# Interface changes in a nanobody designed against UDP-N-acetylglucosamine diphosphorylase

The starting design is a 121-residue nanobody (VHH) that sits with all three of its CDR loops against UDP-N-acetylglucosamine diphosphorylase from Bacillales. However plausible they look, the structures and binding effects described here are predictions, not measurements.

Target sequence: MISLAKHIDYREFRHKKFVSKYDTKPWEILNNLSDYILQITAGNINSDPYIAEKNAYINNENIFIGKGTIIESGAYIKGPAYIGENVRIRSGAYIRENVIIGDNCKVGHASEIKNSILFDGLNASHFNYVGDSIVGKDVNLGAGVVCSNYKNLPYGSNISLYTFEGRIETGRNLFGAIIGDGCKIGCNSVLNPGSFLEESVITYSNINIRGYIEKNTIIKK

Starting design: EVQLVESGGGLVQPGGSLRLSCAASGFTDDYSIDYWVRQAPGKGLEWVSEINYLIDSTKYPDSVKGRFTISRDNAKNTLYLQMNSLRPEDTAVYYCAKAVYLRGRRRRDYRGQGTLVTVSS

This is the structural model for those sequences.
Amino acid sequence: MISLAKHIDYREFRHKKFVSKYDTKPWEILNNLSDYILQITAGNINSDPYIAEKNAYINNENIFIGKGTIIESGAYIKGPAYIGENVRIRSGAYIRENVIIGDNCKVGHASEIKNSILFDGLNASHFNYVGDSIVGKDVNLGAGVVCSNYKNLPYGSNISLYTFEGRIETGRNLFGAIIGDGCKIGCNSVLNPGSFLEESVITYSNINIRGYIEKNTIIKK
Amino acid sequence: EVQLVESGGGLVQPGGSLRLSCAASGFTDDYSIDYWVRQAPGKGLEWVSEINYLIDSTKYPDSVKGRFTISRDNAKNTLYLQMNSLRPEDTAVYYCAKAVYLRGRRRRDYRGQGTLVTVSS
């Protein structure tokens, strides 16, 4: 039986009470993000101090932005979303629905985040797509890294999570990756739907990542 | 039947401390923001603290910041307000309250019957 806590240390994470409910079925986090975010952004009419540059667009409902976060001109935050403290959201970033961003993260130019939970210290700094994914602490997504969340064969089919014990049916037809703490994914790599990386995986550039990858693995090709 | 019951009020000298309790019963698994309000004699309601238990977030107005602390014991379904360095102007009936939300919309507020705190020499 898998346990998310073995791969992502969420003990100091603001949303740990939510995450712990799904520790043995972590794909269920994605099914419950919407309701959770709507709850924790309700009643927060006075936001902590953050900086939004002149041409940043922040939708007017169900978005919380933590202290010290800077949102550059040209960023678009659609929400619902909960964005932590000291986050950098760079020009051209697109934060879509149902996104949790931890503290000290960077979502950079032309990066798009959708229906995902990003733990503290995550860098998605350039041209990234992260959809329907769970991304651990201090992960670095190299420029152009994509977490693919949809199968073309069979078209729109349900996606299994790959684990050390085999595949687990998630019941989802949109599911990207679970990426353990400290992973460093090389530029222009693709994580295929249902990929599961344990902690501290490192990949070279332009890698087609599929399946279950054990901790401390270096993927060269 | 939902119910909020405050306790712990009483007479205390300036500079003293009190801890208020609020026992909740009959609530479903709905998510809520718990808070305290007070009403001084002849005055309107004044918000004095709130807690979002889901993310351990607390908020206070400047009038009580640093002196009052809100907390919640989820196992006992009880909300607390620790009041330190009390002043005569803190004299009020204190009410605990719960703002219940569904899908990001404030559905309803519930408020207890209140407990009197008197700060006087």
């Amino acid at each position: 039986m898998i346990s998310l806590a073995k791969h992502i240390d969420y003990r100091e994470f603001r949303h740990k009470k939510f995450v712990s409910k799904y520790d043995t079925k972590p794909w269920e986090i994605l099914n419950n993000l919407s309701d959770y975010i709507l709850q924790i952004t309700a009643g927060n009419i006075n936001s902590d101090p953050y900086i939004a540059e002149k041409n940043a667009y922040i939708n007017n409902e169900n978005i919380f932005i933590g202290k010290g976060t800077i949102i550059e001109s040209g960023a678009y935050i659609k929400g619902p979303a909960y964005i932590g403290e000291n986050v950098r959201i760079r020009s051209g970033a697109y934060i879509r629905e149902n996104v949790i961003i931890g503290d000290n993260c960077k979502v950079g130019h032309a990066s798009e985040i959708k229906n995902s939970i990003l733990f503290d210290g995550l860098n998605a700094s350039h041209f990234n797509y992260v959809g329907d994914s769970i991304v651990g602490k201090d992960v670095n997504l190299g420029a152009g890294v994509v977490c693919s969340n949809y199968k073309n064969l069979p078209y729109g089919s349900n996606i299994s999570l790959y684990t050390f014990e085999g595949r687990i049916e998630t019941g989802r037809n949109l599911f990207g990756a679970i990426i353990g703490d400290g992973c460093k994914i090389g530029c222009n790599s693709v994580l295929n739907p249902g990929s599961f990386l344990e902690e501290s995986v490192i990949t070279y550039s332009n890698i087609n990542i599929r399946g279950y990858i054990e901790k401390n693995t270096i993927i060269k090709k | 039947e939902v119910q909020l019951v405050e306790s712990g009020g009483g007479l205390v000298q300036p500079g003293g401390s009190l801890r208020l309790s609020c026992a909740a019963s009959g609530f479903t698994d709905d998510y809520s923001i718990d808070y305290w309000v007070r009403q001084a004699p002849g005055k309107g309601l004044e918000w004095v603290s709130e807690i979002n238990y889901l993310i351990d977030s607390t908020k206070y107005p400047d009038s009580v910041k640093g002196r009052f602390t809100i907390s919640r014991d989820n196992a006992k379904n009880t909300l607390y307000l620790q009041m330190n360095s009390l002043r005569p102007e803190d004299t009020a009936v204190y009410y605990c309250a719960k703002a219940v939300y569904l899908r990001g919309r404030r559905r309803r507020d519930y408020r207890g019957q209140g407990t009197l705190v008197t700060v006087s020499s």

Residues are numbered sequentially along each chain, not by an antibody scheme. In the binder's CDR2, I55 nestles against target R14, I40 and Y82, and its neighbour L54 also meets target I40. Binder Y53 lies against target K17 and forms a backbone hydrogen bond with it, while binder D56 makes a salt bridge to the same lysine. From CDR1, Y31 rests on target Q39 and I33 on target G43. From CDR3, Y101 covers the target loop at A42 and G43.

Each round changes the running best, initially the starting design, and is compared with it.

## 1. N52->D, Y53->F and R103->G

The first round combines N52->D and Y53->F in CDR2 with R103->G in CDR3, and the variant scores below the starting design. Beforehand, binder N52 only grazes target I40, binder R103 brushes target D35 and L38, and binder Y53 engages target K17.

The variant cannot be placed reliably on the target, so its contacts are unknown. A new charge near the nonpolar target I40, the missing tyrosine hydroxyl or a looser CDR3 could each contribute. None of the changes is kept.

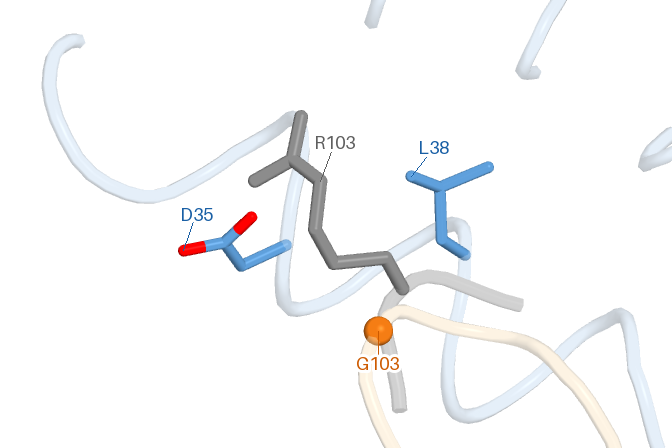
The R103->G change beside target D35 and L38, with the old side chain in gray, the new residue in orange and target residues in blue. Here and below, any dashes link polar atoms that lie close in one sampled model; only those that persist from model to model count as bonds in the text.

## 2. Y53->D

For Y53->D alone, in CDR2, the predicted effect is negative. The tyrosine lies along target K17, whereas the aspartate variant has no dependable pose.

An acid beside a lysine might seem attractive, but binder D56 already pairs with that charge. Much of a lysine side chain is hydrocarbon, and an aromatic ring probably covers it better than a short carboxylate can. The starting design remains the running best.

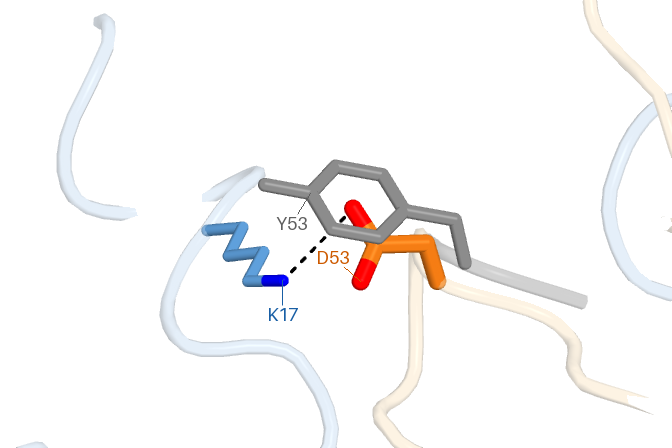
Binder change Y53->D, shown with target K17.

## 3. N52->I

With N52->I in CDR2, the design scores above the running best. The asparagine makes only glancing contact with target I40, and the isoleucine finds no consistent partner on the target. Binder L54 also loses its contact with target I40.

These contacts do not explain the gain. A branched, nonpolar residue may favor a useful shape of CDR2, but that is conjecture. N52->I is carried forward.

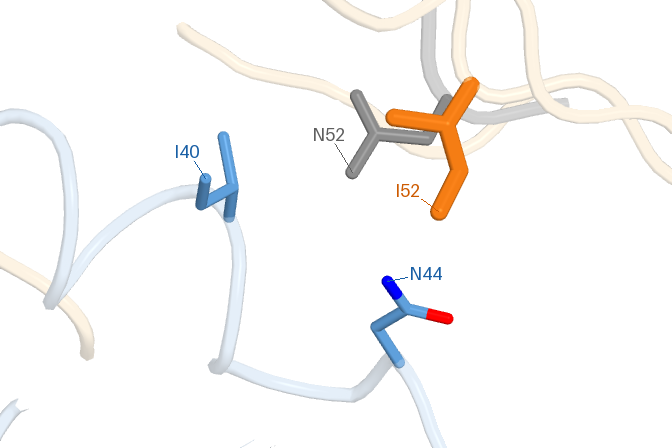
The N52->I change, with target I40 and N44.

## 4. I52->Q and I55->Q

Two CDR2 changes, I52->Q and I55->Q, together have a strongly negative predicted effect. In the running best, binder I52 has no persistent target contact, while binder I55 fits against target R14, I40 and Y82. No trustworthy complex emerges for the variant.

The target's isoleucine, tyrosine ring and arginine stalk offer a largely nonpolar surface, which probably suits an amide poorly. That makes position 55 a suspect, although this round cannot separate the two changes. Both isoleucines stay.

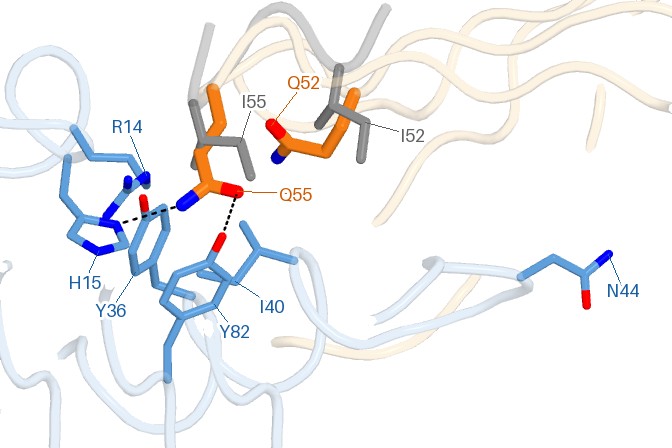
Binder changes I55->Q and I52->Q among target R14, H15, Y36, I40, N44 and Y82.

## 5. K59->T

K59->T, at the far end of CDR2, scores below the running best. The lysine donates a hydrogen bond to the backbone of target I45. Threonine gives up that bond and leans against target N46 instead.

Threonine can also donate a hydrogen bond, but it is much shorter and uncharged. The likely reading is that this target loop rewards lysine's reach, and that the new contact does not make up for the old one. Binder K59 is retained.

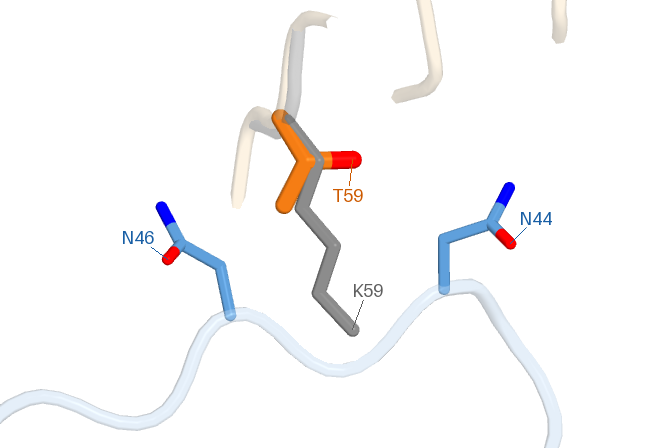
K59->T near target N44 and N46, with the old binder laid onto the new pose.

## 6. Y31->F, Y53->W and K59->Y

This round joins Y31->F in CDR1 with Y53->W and K59->Y in CDR2, and the result scores far below the running best. The original residues engage target Q39, K17 and the I45 backbone, respectively. The variant's position is too uncertain to show what replaces those contacts.

The changes remove a hydroxyl, enlarge a ring and swap a flexible cation for a bulky aromatic group. Disturbing several parts of the interface at once may account for the size of the drop, but no single change can be blamed. All three are discarded.

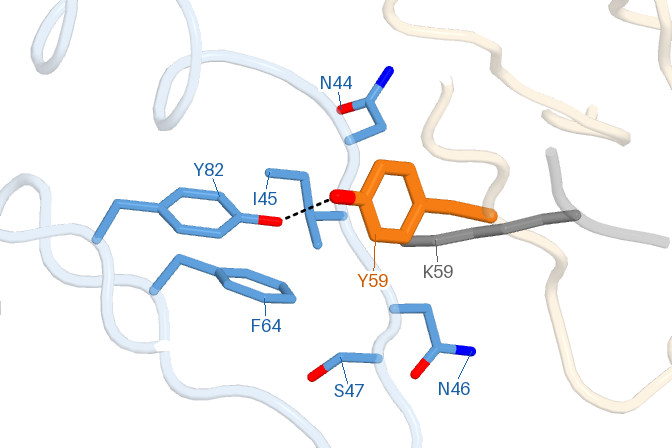
Binder change K59->Y, with target N44, I45, N46, S47, F64 and Y82.

## 7. Y53->Q, L54->W and I55->E

When consecutive CDR2 residues change through Y53->Q, L54->W and I55->E, the predicted effect is large and negative. In the running best, binder Y53 meets target K17, binder L54 touches target Y36, and binder I55 occupies the patch formed by target R14, I40 and Y82. The variant adopts no reliable binding mode.

Plausible costs include losing the ring beside the target lysine, crowding the loop with tryptophan and pressing a charge against nonpolar surface. Their shares cannot be separated, and the running best stands.

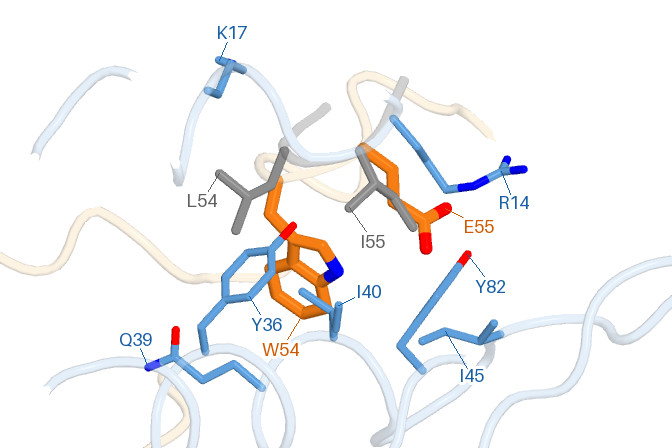
I55->E and L54->W, shown with target R14, K17, Y36, Q39, I40, I45 and Y82.

## 8. Y31->F and I55->V

Pairing Y31->F in CDR1 with I55->V in CDR2 gives a design that scores far below the running best. Before the changes, binder Y31 rests on target Q39, and binder I55 on target R14, I40 and Y82. Afterwards the complex is too uncertain to interpret.

Both changes are chemically conservative, removing only a hydroxyl and one carbon. Valine may be too short to fill the site, the hydroxyl may matter near the target glutamine, or both may apply. Neither change is adopted.

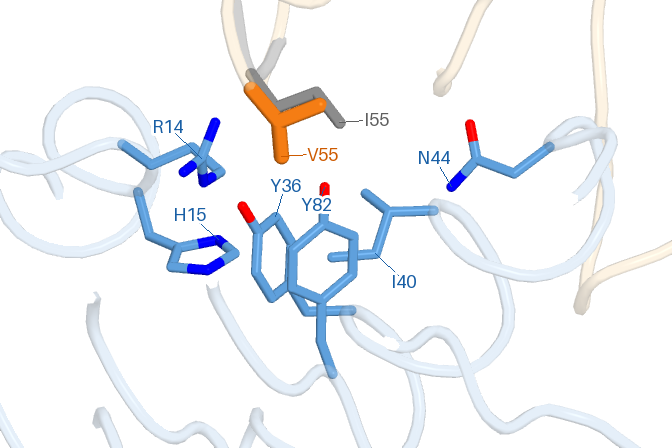
Binder change I55->V beside target R14, H15, Y36, I40, N44 and Y82.

## 9. I33->V and Y101->V

The predicted effect of I33->V in CDR1 with Y101->V in CDR3 is positive. In the running best, binder I33 only skims target A42 and G43, whereas V33 settles against both. Binder Y101 touches target A42, but V101 lies against target L38 and Q39 and forms a backbone hydrogen bond with the latter.

Alanine and glycine leave this target loop with little side-chain relief, so compact residues may let the binder approach more closely. The credit belongs to the pair, and both valines are carried forward.

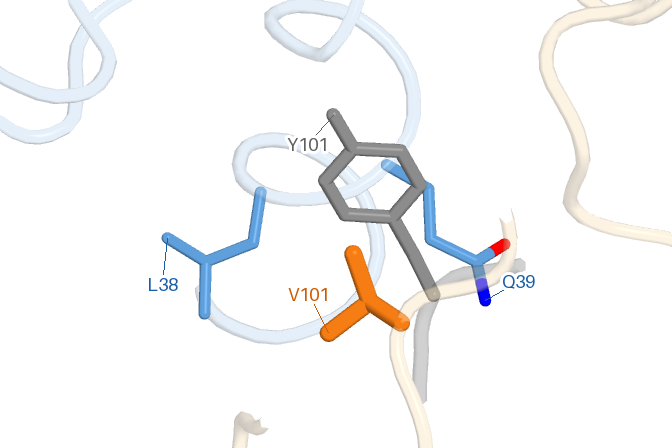
Y101->V at target L38 and Q39, with the old binder laid onto the new pose.

## 10. S32->G

A single CDR1 change, S32->G, scores above the running best. Serine scarcely reaches target Q39, while glycine makes a backbone hydrogen bond to it. Nearby, binder Y31 loses a contact with target Y36.

Glycine has no side chain and can adopt backbone angles that other residues disfavor. It probably lets the main chain turn toward the target glutamine, and the new bond appears to outweigh the lost contact. G32 joins the running best.

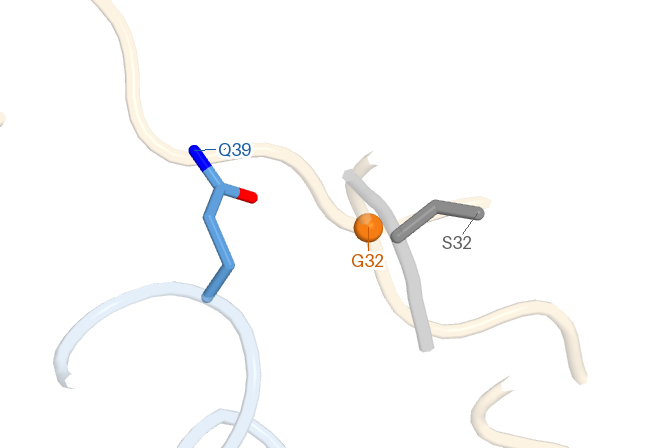
Binder change S32->G next to target Q39.

## 11. I55->E

Made alone, I55->E in CDR2 has a strongly negative predicted effect. Isoleucine sits against target R14, I40 and Y82, and with glutamate there is no longer a credible pose.

Glutamate could in principle pair with target R14, but the result suggests that nonpolar fit matters more here. This round isolates position 55, and it agrees with the large losses in the combinations that put glutamine, glutamate or the shorter valine there. The isoleucine remains.

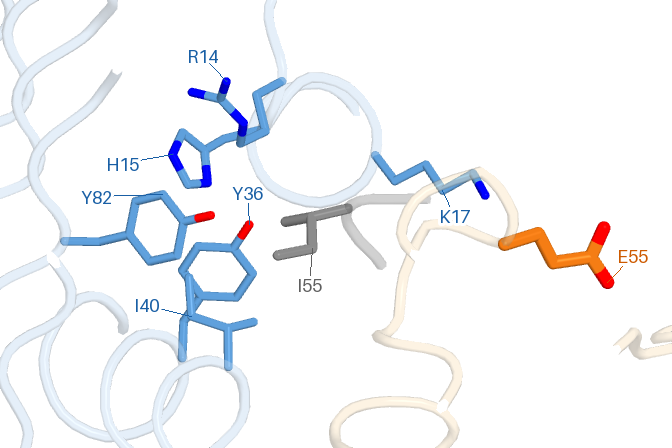
I55->E among target R14, H15, K17, Y36, I40 and Y82, with the variant laid onto the earlier design's pose.

## 12. D56->W, V101->K and R107->W

With D56->W in CDR2 and V101->K and R107->W in CDR3, the variant scores far below the running best. Binder D56 supplies the salt bridge to target K17, and binder V101 engages target L38 and Q39. Binder R107 hydrogen-bonds to target N44 and to the backbone of target A42.

The new residues cannot be located with confidence. Tryptophan cannot form a salt bridge and has fewer hydrogen-bond donors than arginine, while lysine would bring a charge close to the target leucine. Any of these could contribute, and the set is dropped.

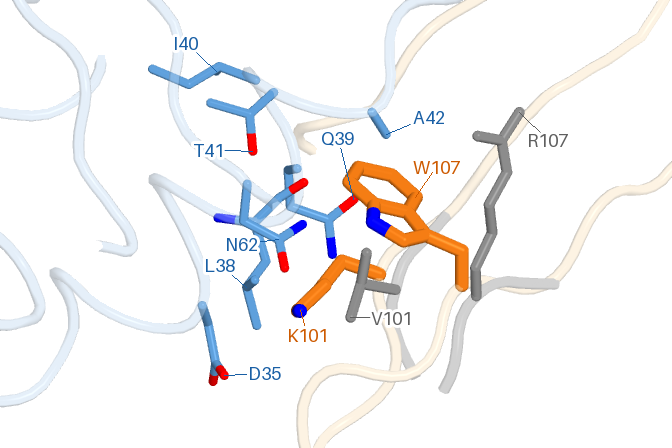
V101->K and R107->W near target D35, L38 through A42, and N62, with the variant laid onto the earlier design's pose.

## 13. D29->F, R103->K and R105->G

For D29->F in CDR1 together with R103->K and R105->G in CDR3, the predicted effect is positive. Binder positions 29 and 103 have no lasting target contact before or after. Binder R105 lies against target L38, which G105 only brushes.

The new contacts appear in CDR2, where binder E50 now meets target I45, binder L54 regains target I40, and binder K59 reaches target F64. Contacts at the changed positions do not explain the improvement, which may reflect a small shift in how the nanobody sits. All three changes are kept as a group.

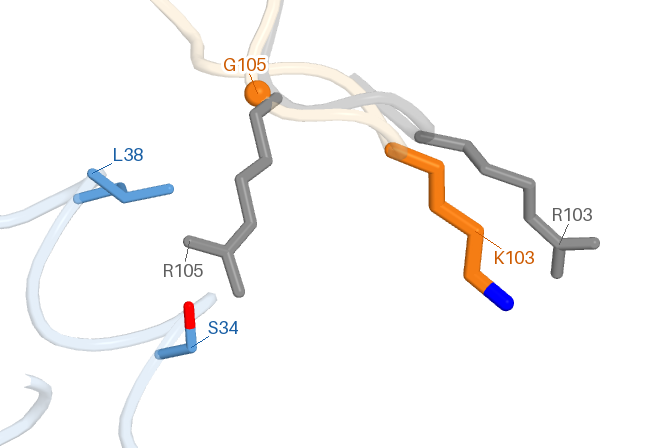
Binder changes R105->G and R103->K, with target S34 and L38.

## 14. I52->P

The CDR2 change I52->P scores far below the running best. By this stage binder I52 rests against target I40, whereas the proline variant has no well-defined placement.

Proline is also nonpolar, but it restricts the backbone and lacks an amide hydrogen. It may therefore distort the stretch that presents binder residues 53 to 56 to the target. The change is not kept.

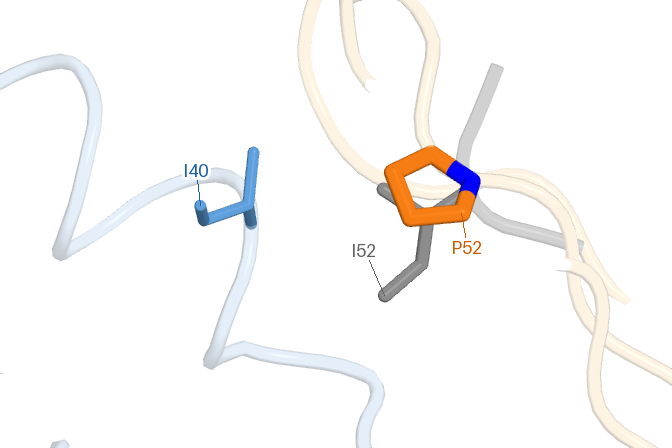
Binder change I52->P beside target I40.

## The best design

The overall best comes from round 13. It carries D29->F, S32->G, I33->V, N52->I, Y101->V, R103->K and R105->G, scores far above the starting design, and has a confidently predicted interface.

Final design: EVQLVESGGGLVQPGGSLRLSCAASGFTFDYGVDYWVRQAPGKGLEWVSEIIYLIDSTKYPDSVKGRFTISRDNAKNTLYLQMNSLRPEDTAVYYCAKAVVLKGGRRRDYRGQGTLVTVSS

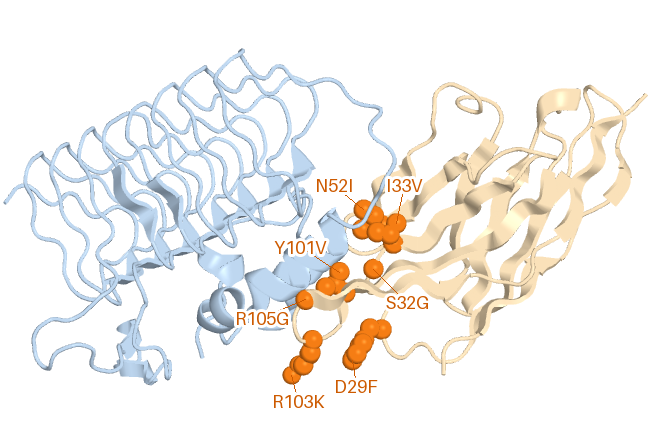
The whole final complex, with the target in pale blue, the binder in pale orange and the side chains that differ from the start as orange spheres.

## What this target wants from a binder

The predictions favor a nonpolar CDR2 cluster around target I40, made of binder I52, L54 and I55. Isoleucine at 55, which also meets target R14 and Y82, has especially consistent support, since every variant replacing it scores far lower. Target K17 is served by a tyrosine at binder position 53 and an aspartate at 56, although the latter is never changed alone.

Along the target loop from A42 to D48, the modelled interface relies on long polar side chains. Binder E50 and R107 hydrogen-bond to the target backbone, and binder K59 ends up against target I45 and F64, with a salt bridge to target D48. The binder's framework residues W47 and P61 add nonpolar contact around target I45.

Near target L38, Q39, A42 and G43, the predictions favor small residues beside binder Y31: glycine at 32 and, as a pair, valines at 33 and 101. Binder G32 and V101 both form backbone hydrogen bonds with target Q39.

Single changes argue against proline at binder position 52, aspartate at 53, glutamate at 55 and threonine at 59. Less certainly, because the evidence comes from combinations, the predictions also disfavor glutamine or valine at 55, lysine at 101, and tryptophan at 53, 54, 56 or 107.